# Substitutions in a minibinder against a bacterial alpha/beta hydrolase

The target is a bacterial alpha/beta hydrolase: MNVLILPGIGNSGQDHWQSHWEQTNSNYSRVNQSDWDNPSCADWIASLEDSVKRSGTDTILVAHSLACLLVSHWAAQTKLQIKAALLVAVPNPKGPAFPTQTIGFDPVPMQRLPFKSKVIASTNDPYGGVAYAEECAAIWGSNLVNIGAAGHINSASGLGTWPEGYRLLQQLKAD

The starting binder is: SAADDRLLALLLKPMQELAFQLRELERRGESGSPEARRLEEQLRRYAEAYDAVAARAGGSSSSSSSFRSLLDFI

A model of the two together, with the target as the first chain:
């Protein structure tokens, strides 16, 4: 079982839970993007496709923020198969806080994901609230988990290694 | 409140834009330029407004000694 870490815009810094998970697990690796600050959905899809091809079918994706939308776009066009995806803090591309330097992430594909997934939402996420996460989960066929007031579920959320999130990932693995 | 949550989101967008502009200036070796100082002052003003609203709403502070810490906030 391999885990691919998918950061959002700007990458995930050393204090981010994704970075902590990567550092403590030898089978976790980060998908690199050529431009973290001006994301192109087409370029990010190509990088993800390449990484999944190398990782194989026994793969779980762990996406934060913008990368949740990446997974939906990638899933809509890929022929590769994976086990599951953990989709954390889905941002609303129509929301007032959505970054303007992105290209091609809106519109979000309105179709079911061809793999198991969990959507993790925070009640006070300024990028996308629980209602938006519920809409995405319904369309994608994901289990929705509301973890309460955790901001954008990033380094500012005070999560450290985020033991709760890690347990949710293990549950998704065990299915 | 819903109004406070909306205001936090509206403040966050210009803060992101300024922080990414400052990172680009840093990559070009222009961290101390007049342009960088102007953007840092604008970012500071938005961060102060954000912190005032967040204090009312019980949210996390955006206060930081550098724009790099703010980028991890977003």
């Amino acid at each position: 079982m391999n885990v691919l870490i998918l950061p959002g815009i700007g990458n995930s810094g050393q204090d981010h839970w994704q970075s902590h998970w990567e550092q403590t697990n030898s089978n976790y690796s980060r998908v690199n993007q050529s431009d973290w600050d001006n994301p192109s959905c087409a370029d990010w899809i190509a990088s993800l496709e390449d990484s999944v091809k190398r990782s194989g079918t026994d793969t779980i994706l762990v996406a934060h923020s913008l990368a949740c939308l990446l997974v939906s776009h990638w899933a809509a066009q890929t022929k590769l198969q994976i086990k599951a995806a953990l989709l954390v803090a889905v941002p609303n591309p129509k929301g007032p806080a959505f970054p303007t330097q992105t290209i091609g992430f809106d519109p979000v594909p309105m179709q079911r994901l061809p793999f198991k997934s969990k959507v993790i939402a925070s009640t006070n996420d300024p990028y996308g609230g629980v209602a938006y996460a519920e809409e995405c989960a319904a369309i994608w066929g994901s289990n929705l988990v509301n973890i309460g007031a955790a901001g954008h579920i990033n380094s500012a959320s005070g999560l450290g290694t985020w033991p709760e999130g890690y347990r949710l990932l293990q549950q998704l693995k065990a299915d | 409140s819903a109004a406070d949550d909306r205001l936090l989101a509206l403040l966050l967008k210009p803060m992101q834009e300024l922080a990414f502009q400052l990172r680009e200036l840093e990559r070009r070796g222009e961290s101390g330029s007049p342009e960088a100082r102007r953007l840092e002052e604008q970012l500071r003003r938005y961060a102060e407004a954000y912190d005032a609203v967040a204090a009312r709403a019980g949210g996390s502070s955006s206060s930081s000694s550098s724009f790099r810490s703010l980028l991890d906030f977003i």

All structures and binding outcomes here are computed predictions, not measurements.

## A9→G, F20→A, S60→T

Suppose the binder carries A9→G, F20→A and S60→T. Does it bind more poorly?

Yes, far more poorly, by prediction. In binder helix 1, A9 originally rests on target P96, and F20 covers target I9, D37 and Q101. The candidate cannot be placed reliably, perhaps because both side chains shrink.

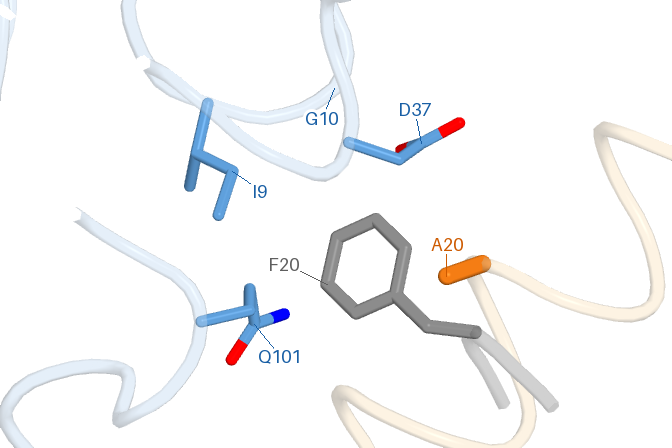
F20→A, with the old side chain gray, the new one orange, and target I9, G10, D37 and Q101 blue. Each close-up shows one of several predicted models, with close polar atoms joined by dashes; some don't hold up in repeat predictions, and the text doesn't count them.

## R6→L, L12→G, E17→P, F73→M

What is the likely effect of R6→L, L12→G, E17→P and F73→M?

A large loss in binding is predicted, with no dependable pose. Glycine removes the side chain lying against target A97, P126 and Y127, and both glycine and proline may destabilize helix 1.

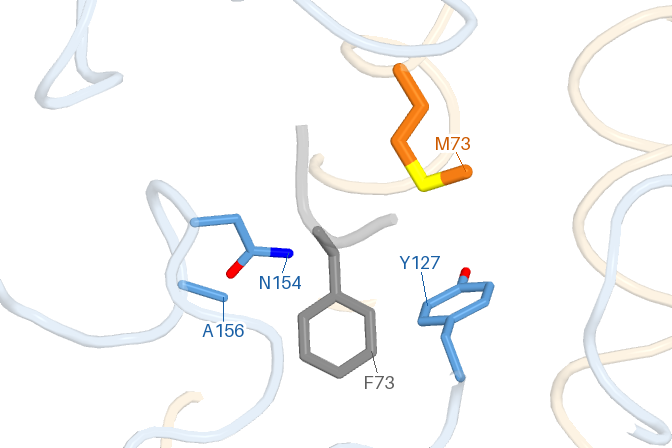
F73→M overlaid on the earlier pose, near target Y127, N154 and A156.

## D5→M, D72→L

D5→M with D72→L would impair recognition of the target. True?

Not true; predicted recognition improves, and this becomes the working design. Neither aspartate makes firm contact, whereas M5 reaches target N124 and P126. In helix 3, L72 settles against target S155 and A156, its backbone hydrogen-bonding to N154 and A156. These gains apparently outweigh binder K13's lost bond to target F98.

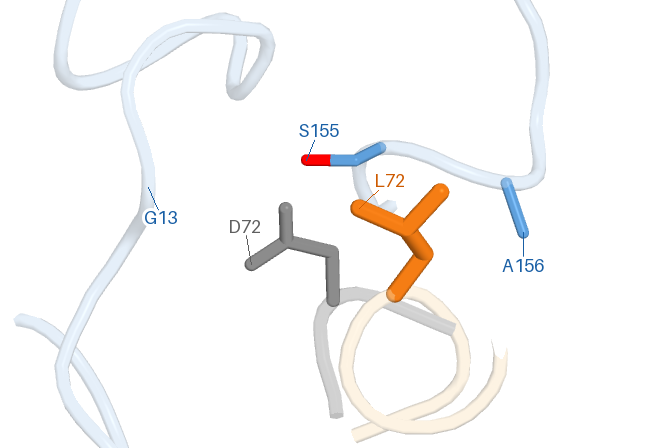
D72→L beside target G13, S155 and A156.

## L10→V, K13→R, F20→L

Following L10→V, K13→R and F20→L, how does the candidate compare with the working design?

It is predicted to bind far worse. R13 gains a hydrogen bond to the backbone of target P96, but V10 loses touch with that proline and L20 with target I9 and G10. Thinner packing along helix 1 may be responsible.

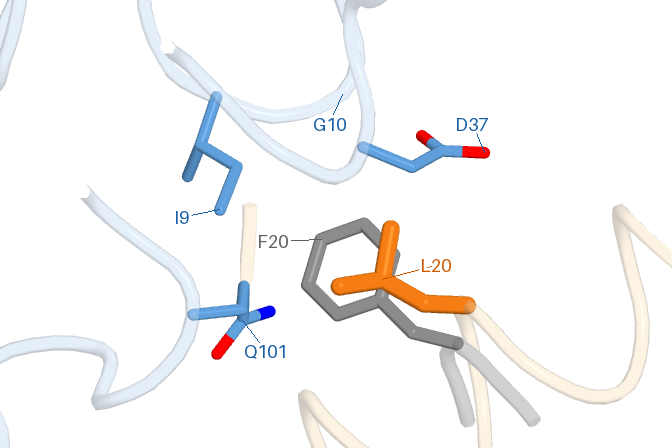
F20→L beside target I9, G10, D37 and Q101.

## M5→E, Q16→H, A47→M

Would M5→E, Q16→H and A47→M make a poorer binder?

Yes, weaker binding is expected. E5 gives up methionine's contacts with target N124 and P126, plausibly because a charge suits proline's nonpolar ring poorly. H16 keeps the hydrogen bond to target Y127 but loses that to A97, while M47 stays off the interface.

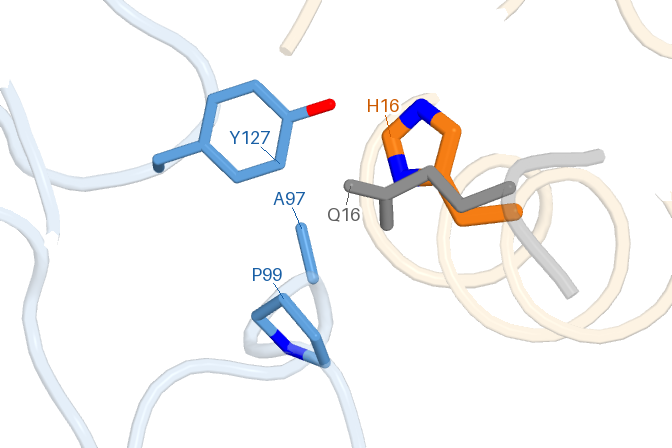
Q16→H beside target A97, P99 and Y127.

## K13→R, S60→K, L70→V

What should K13→R, S60→K and L70→V do to binding?

A gain is predicted, and all three carry forward. Where K13 only grazes the target, R13 hydrogen-bonds to the backbone of target G95, P96 and F98. Arginine's several donors suit a loop's exposed carbonyls, which may explain the gain. K60 makes only faint contact, and V70 nothing steady.

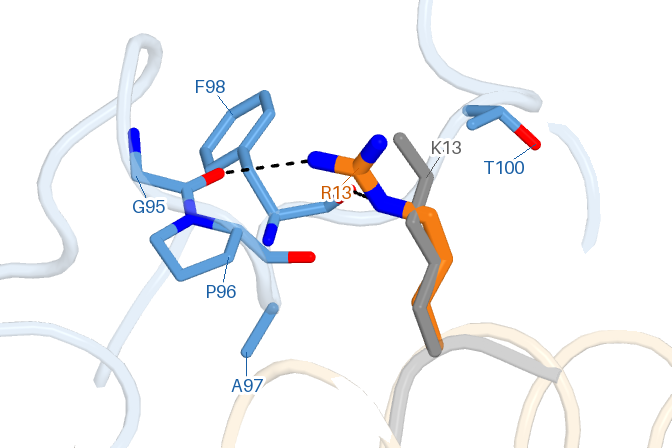
K13→R beside target G95, P96, F98 and T100.

## L12→Y, R13→Q, Q16→L, I74→F

Is it true that L12→Y, R13→Q, Q16→L and I74→F would impair recognition?

True; predicted recognition falls sharply, and no reliable pose emerges. Glutamine probably cannot reproduce arginine's hydrogen bonds, and tyrosine may crowd the spot where L12 meets target P126 and Y127.

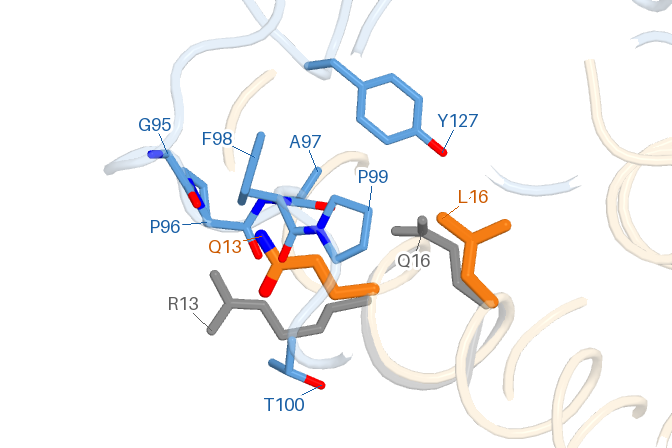
R13→Q and Q16→L overlaid on the earlier pose, near target G95 through T100 and Y127.

## F20→L, A49→E, Y50→F, L72→K

After F20→L, A49→E, Y50→F and L72→K, how does binding compare?

It is computed to be far worse, with placement uncertain. The candidate gives up the ring covering target I9 and G10 and the leucine beside target S155. Binder A49 and Y50, in helix 2, lack steady target contacts, so any effect there may be on folding.

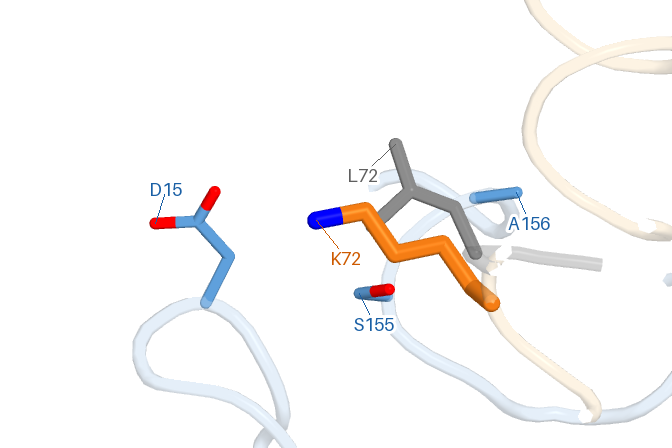
L72→K beside target D15, S155 and A156.

## A9→S, L12→F, L72→Y

Suppose A9→S, L12→F and L72→Y are present. Is the binder poorer?

Yes, much poorer in the prediction, which finds no convincing pose. Binder A9 fits against target P96 and P126, and L12 against P126 and Y127. Added polarity or bulk may disturb that fit among rings.

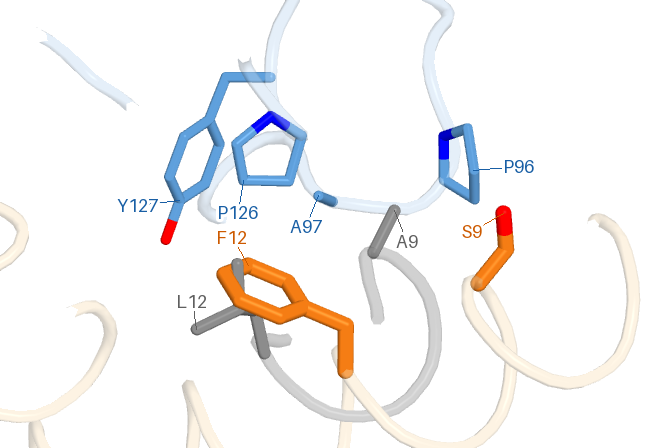
L12→F and A9→S beside target P96, A97, P126 and Y127.

## E17→A, E26→D, G59→E, L72→K

What is the likely result of E17→A, E26→D, G59→E and L72→K?

The predicted result is a gain in binding, so this becomes the working design. A17 forfeits a hydrogen bond to target T100, but E59, in a binder loop, gains one to target N124. K72 keeps leucine's backbone bonds and adds a salt bridge to target D15. Either new link could contribute.

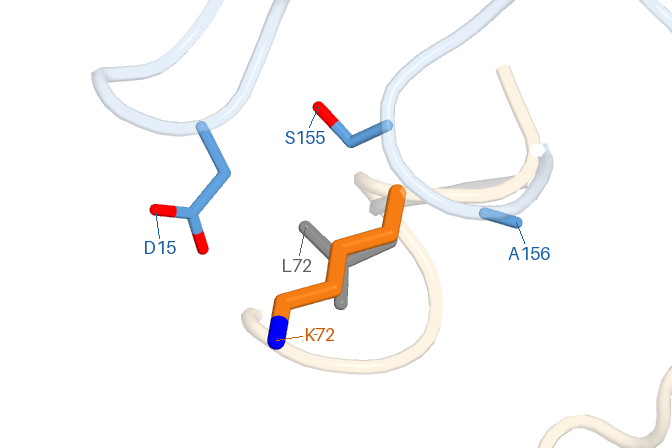
L72→K beside target D15, S155 and A156.

## R6→Y, K72→L

R6→Y with K72→L would impair recognition. True?

Not true; predicted recognition holds steady, and the working design stays. Y6 gains contact with target P96 while L72 loses the bridge to target D15. The changes may cancel, or both may matter little.

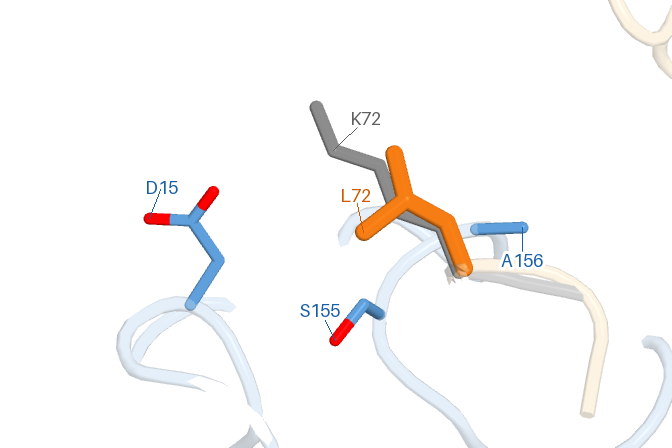
K72→L beside target D15, S155 and A156.

## Q16→V, A55→R, S62→V

Following Q16→V, A55→R and S62→V, how does the candidate compare?

It is predicted to bind better, and all three are kept. V16 loses glutamine's hydrogen bonds to target A97 and Y127, and neither R55 nor V62 makes steady contact. Binder R13 now leans on target A97, but the contacts do not clearly explain the gain.

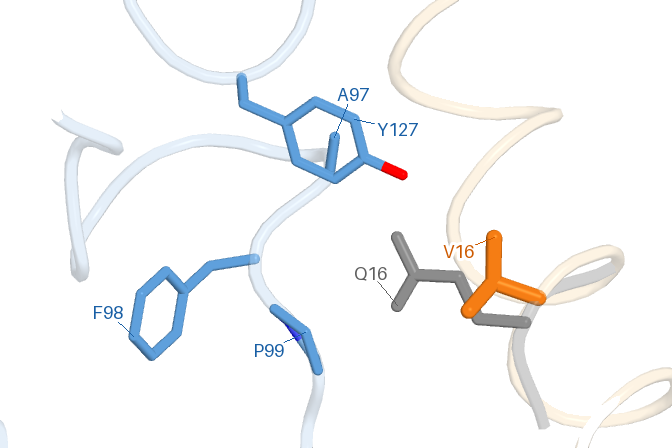
Q16→V beside target A97, F98, P99 and Y127.

## R6→Y, L10→V, F20→L

Would the binder be poorer with R6→Y, L10→V and F20→L?

Yes, far poorer as modelled, with no trustworthy pose. L10 normally meets target P96, and F20 meets target I9, G10 and D37. This is the second large loss with both shortened, suggesting that their combined packing matters.

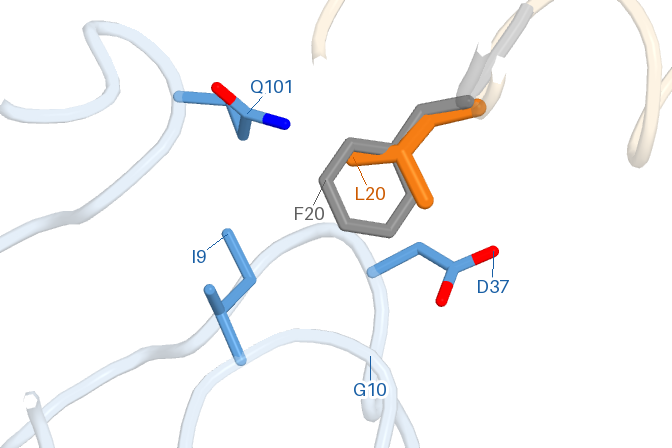
F20→L overlaid on the earlier pose, near target I9, G10, D37 and Q101.

## R6→V, R13→E, K72→R

What effect is expected from R6→V, R13→E and K72→R?

A large predicted loss in binding, leaving the pose unresolved. Glutamate cannot donate R13's hydrogen bonds to target G95, P96 and F98 and may repel their carbonyls, making it the leading suspect.

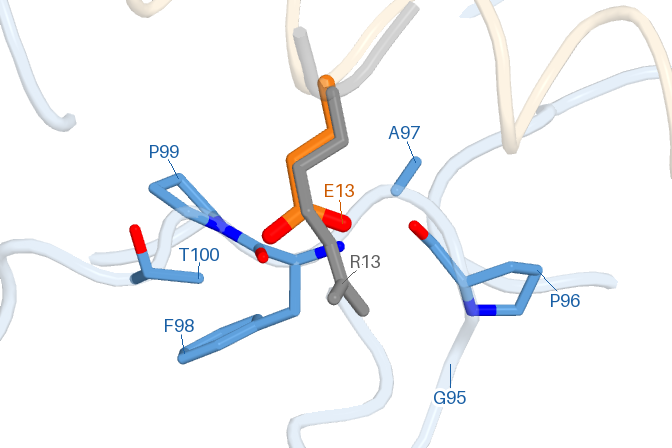
R13→E overlaid on the earlier pose, near target G95 through T100.

## E59→R, K60→R, K72→T, F73→Y

Is it true that E59→R, K60→R, K72→T and F73→Y would impair recognition?

True, and the predicted loss is large. Helix 3 keeps its backbone bonds, but the binder loop loses hydrogen bonds to target N124 and A156. The bridge to target D15 also goes, as does binder M5's contact with target P126. These losses may add up.

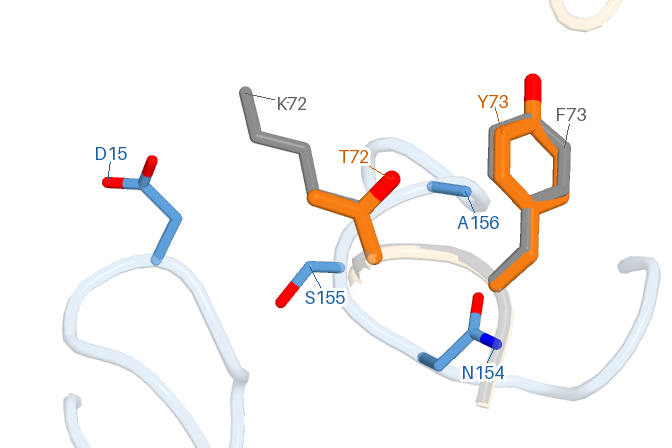
K72→T and F73→Y beside target D15, N154, S155 and A156.

## F20→L, K72→R, F73→Y

With F20→L, K72→R and F73→Y, how does binding compare?

It is predicted to be comparable, so the working design stays. L20 still reaches target I9 and D37, R72 trades the bridge to target D15 for a hydrogen bond to S155, and Y73 preserves phenylalanine's contacts. Leucine at binder position 20 thus appears tolerable in some settings.

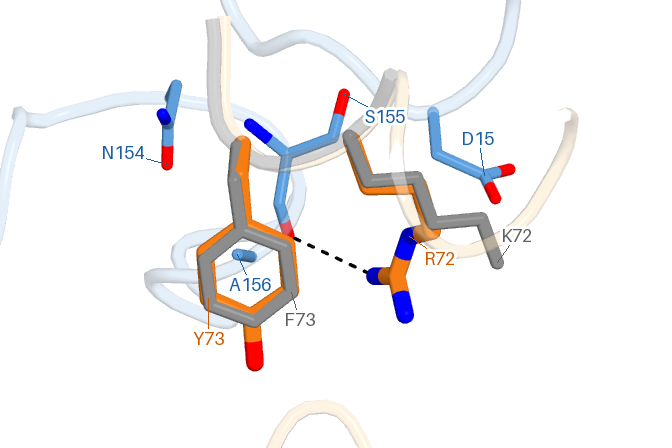
K72→R and F73→Y beside target D15, N154, S155 and A156.

## What this target wants from a binder

The best design, predicted to bind far better than the start, is: SAADMRLLALLLRPMVALAFQLRELDRRGESGSPEARRLEEQLRRYAEAYDAVARRAGEKSVSSSSFRSVLKFI

It carries D5→M, K13→R, Q16→V, E17→A, E26→D, A55→R, G59→E, S60→K, S62→V, L70→V and D72→K.

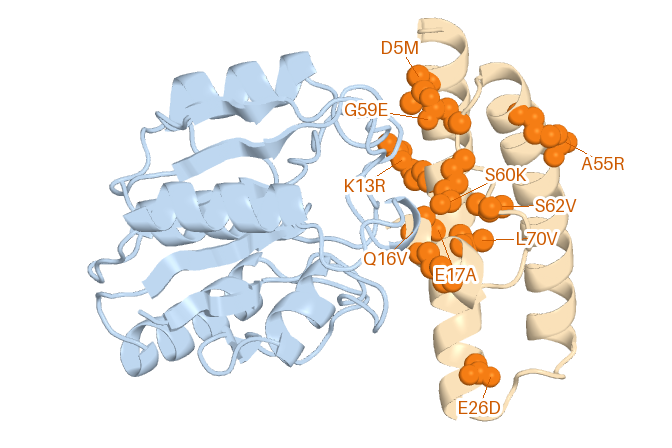
The final complex, with the target pale blue, the binder pale orange and side chains that differ from the start as orange spheres.

Because substitutions come in groups, preferences at single positions are inferences. In binder helix 1, the predictions favor nonpolar M5, A9, L10 and L12 against the rings of target P96, P126 and Y127, with R13 donating hydrogen bonds to the target's loop backbone. Binder F20 covers target I9 and G10, while binder R23 and R27, never varied, pair with target D37.

Further along the binder, they favor E59 and K60 as hydrogen-bond partners for target N124 and A156. Binder residues 72 to 74 hold target N154 through their backbone, which may be why lysine, leucine or arginine can serve at 72, and phenylalanine or tyrosine at 73.

The predictions argue against acidic residues at binder positions 5 and 13, glycine or serine at 9, glycine or aromatics at 12, proline within helix 1, and shortening L10 and F20 together.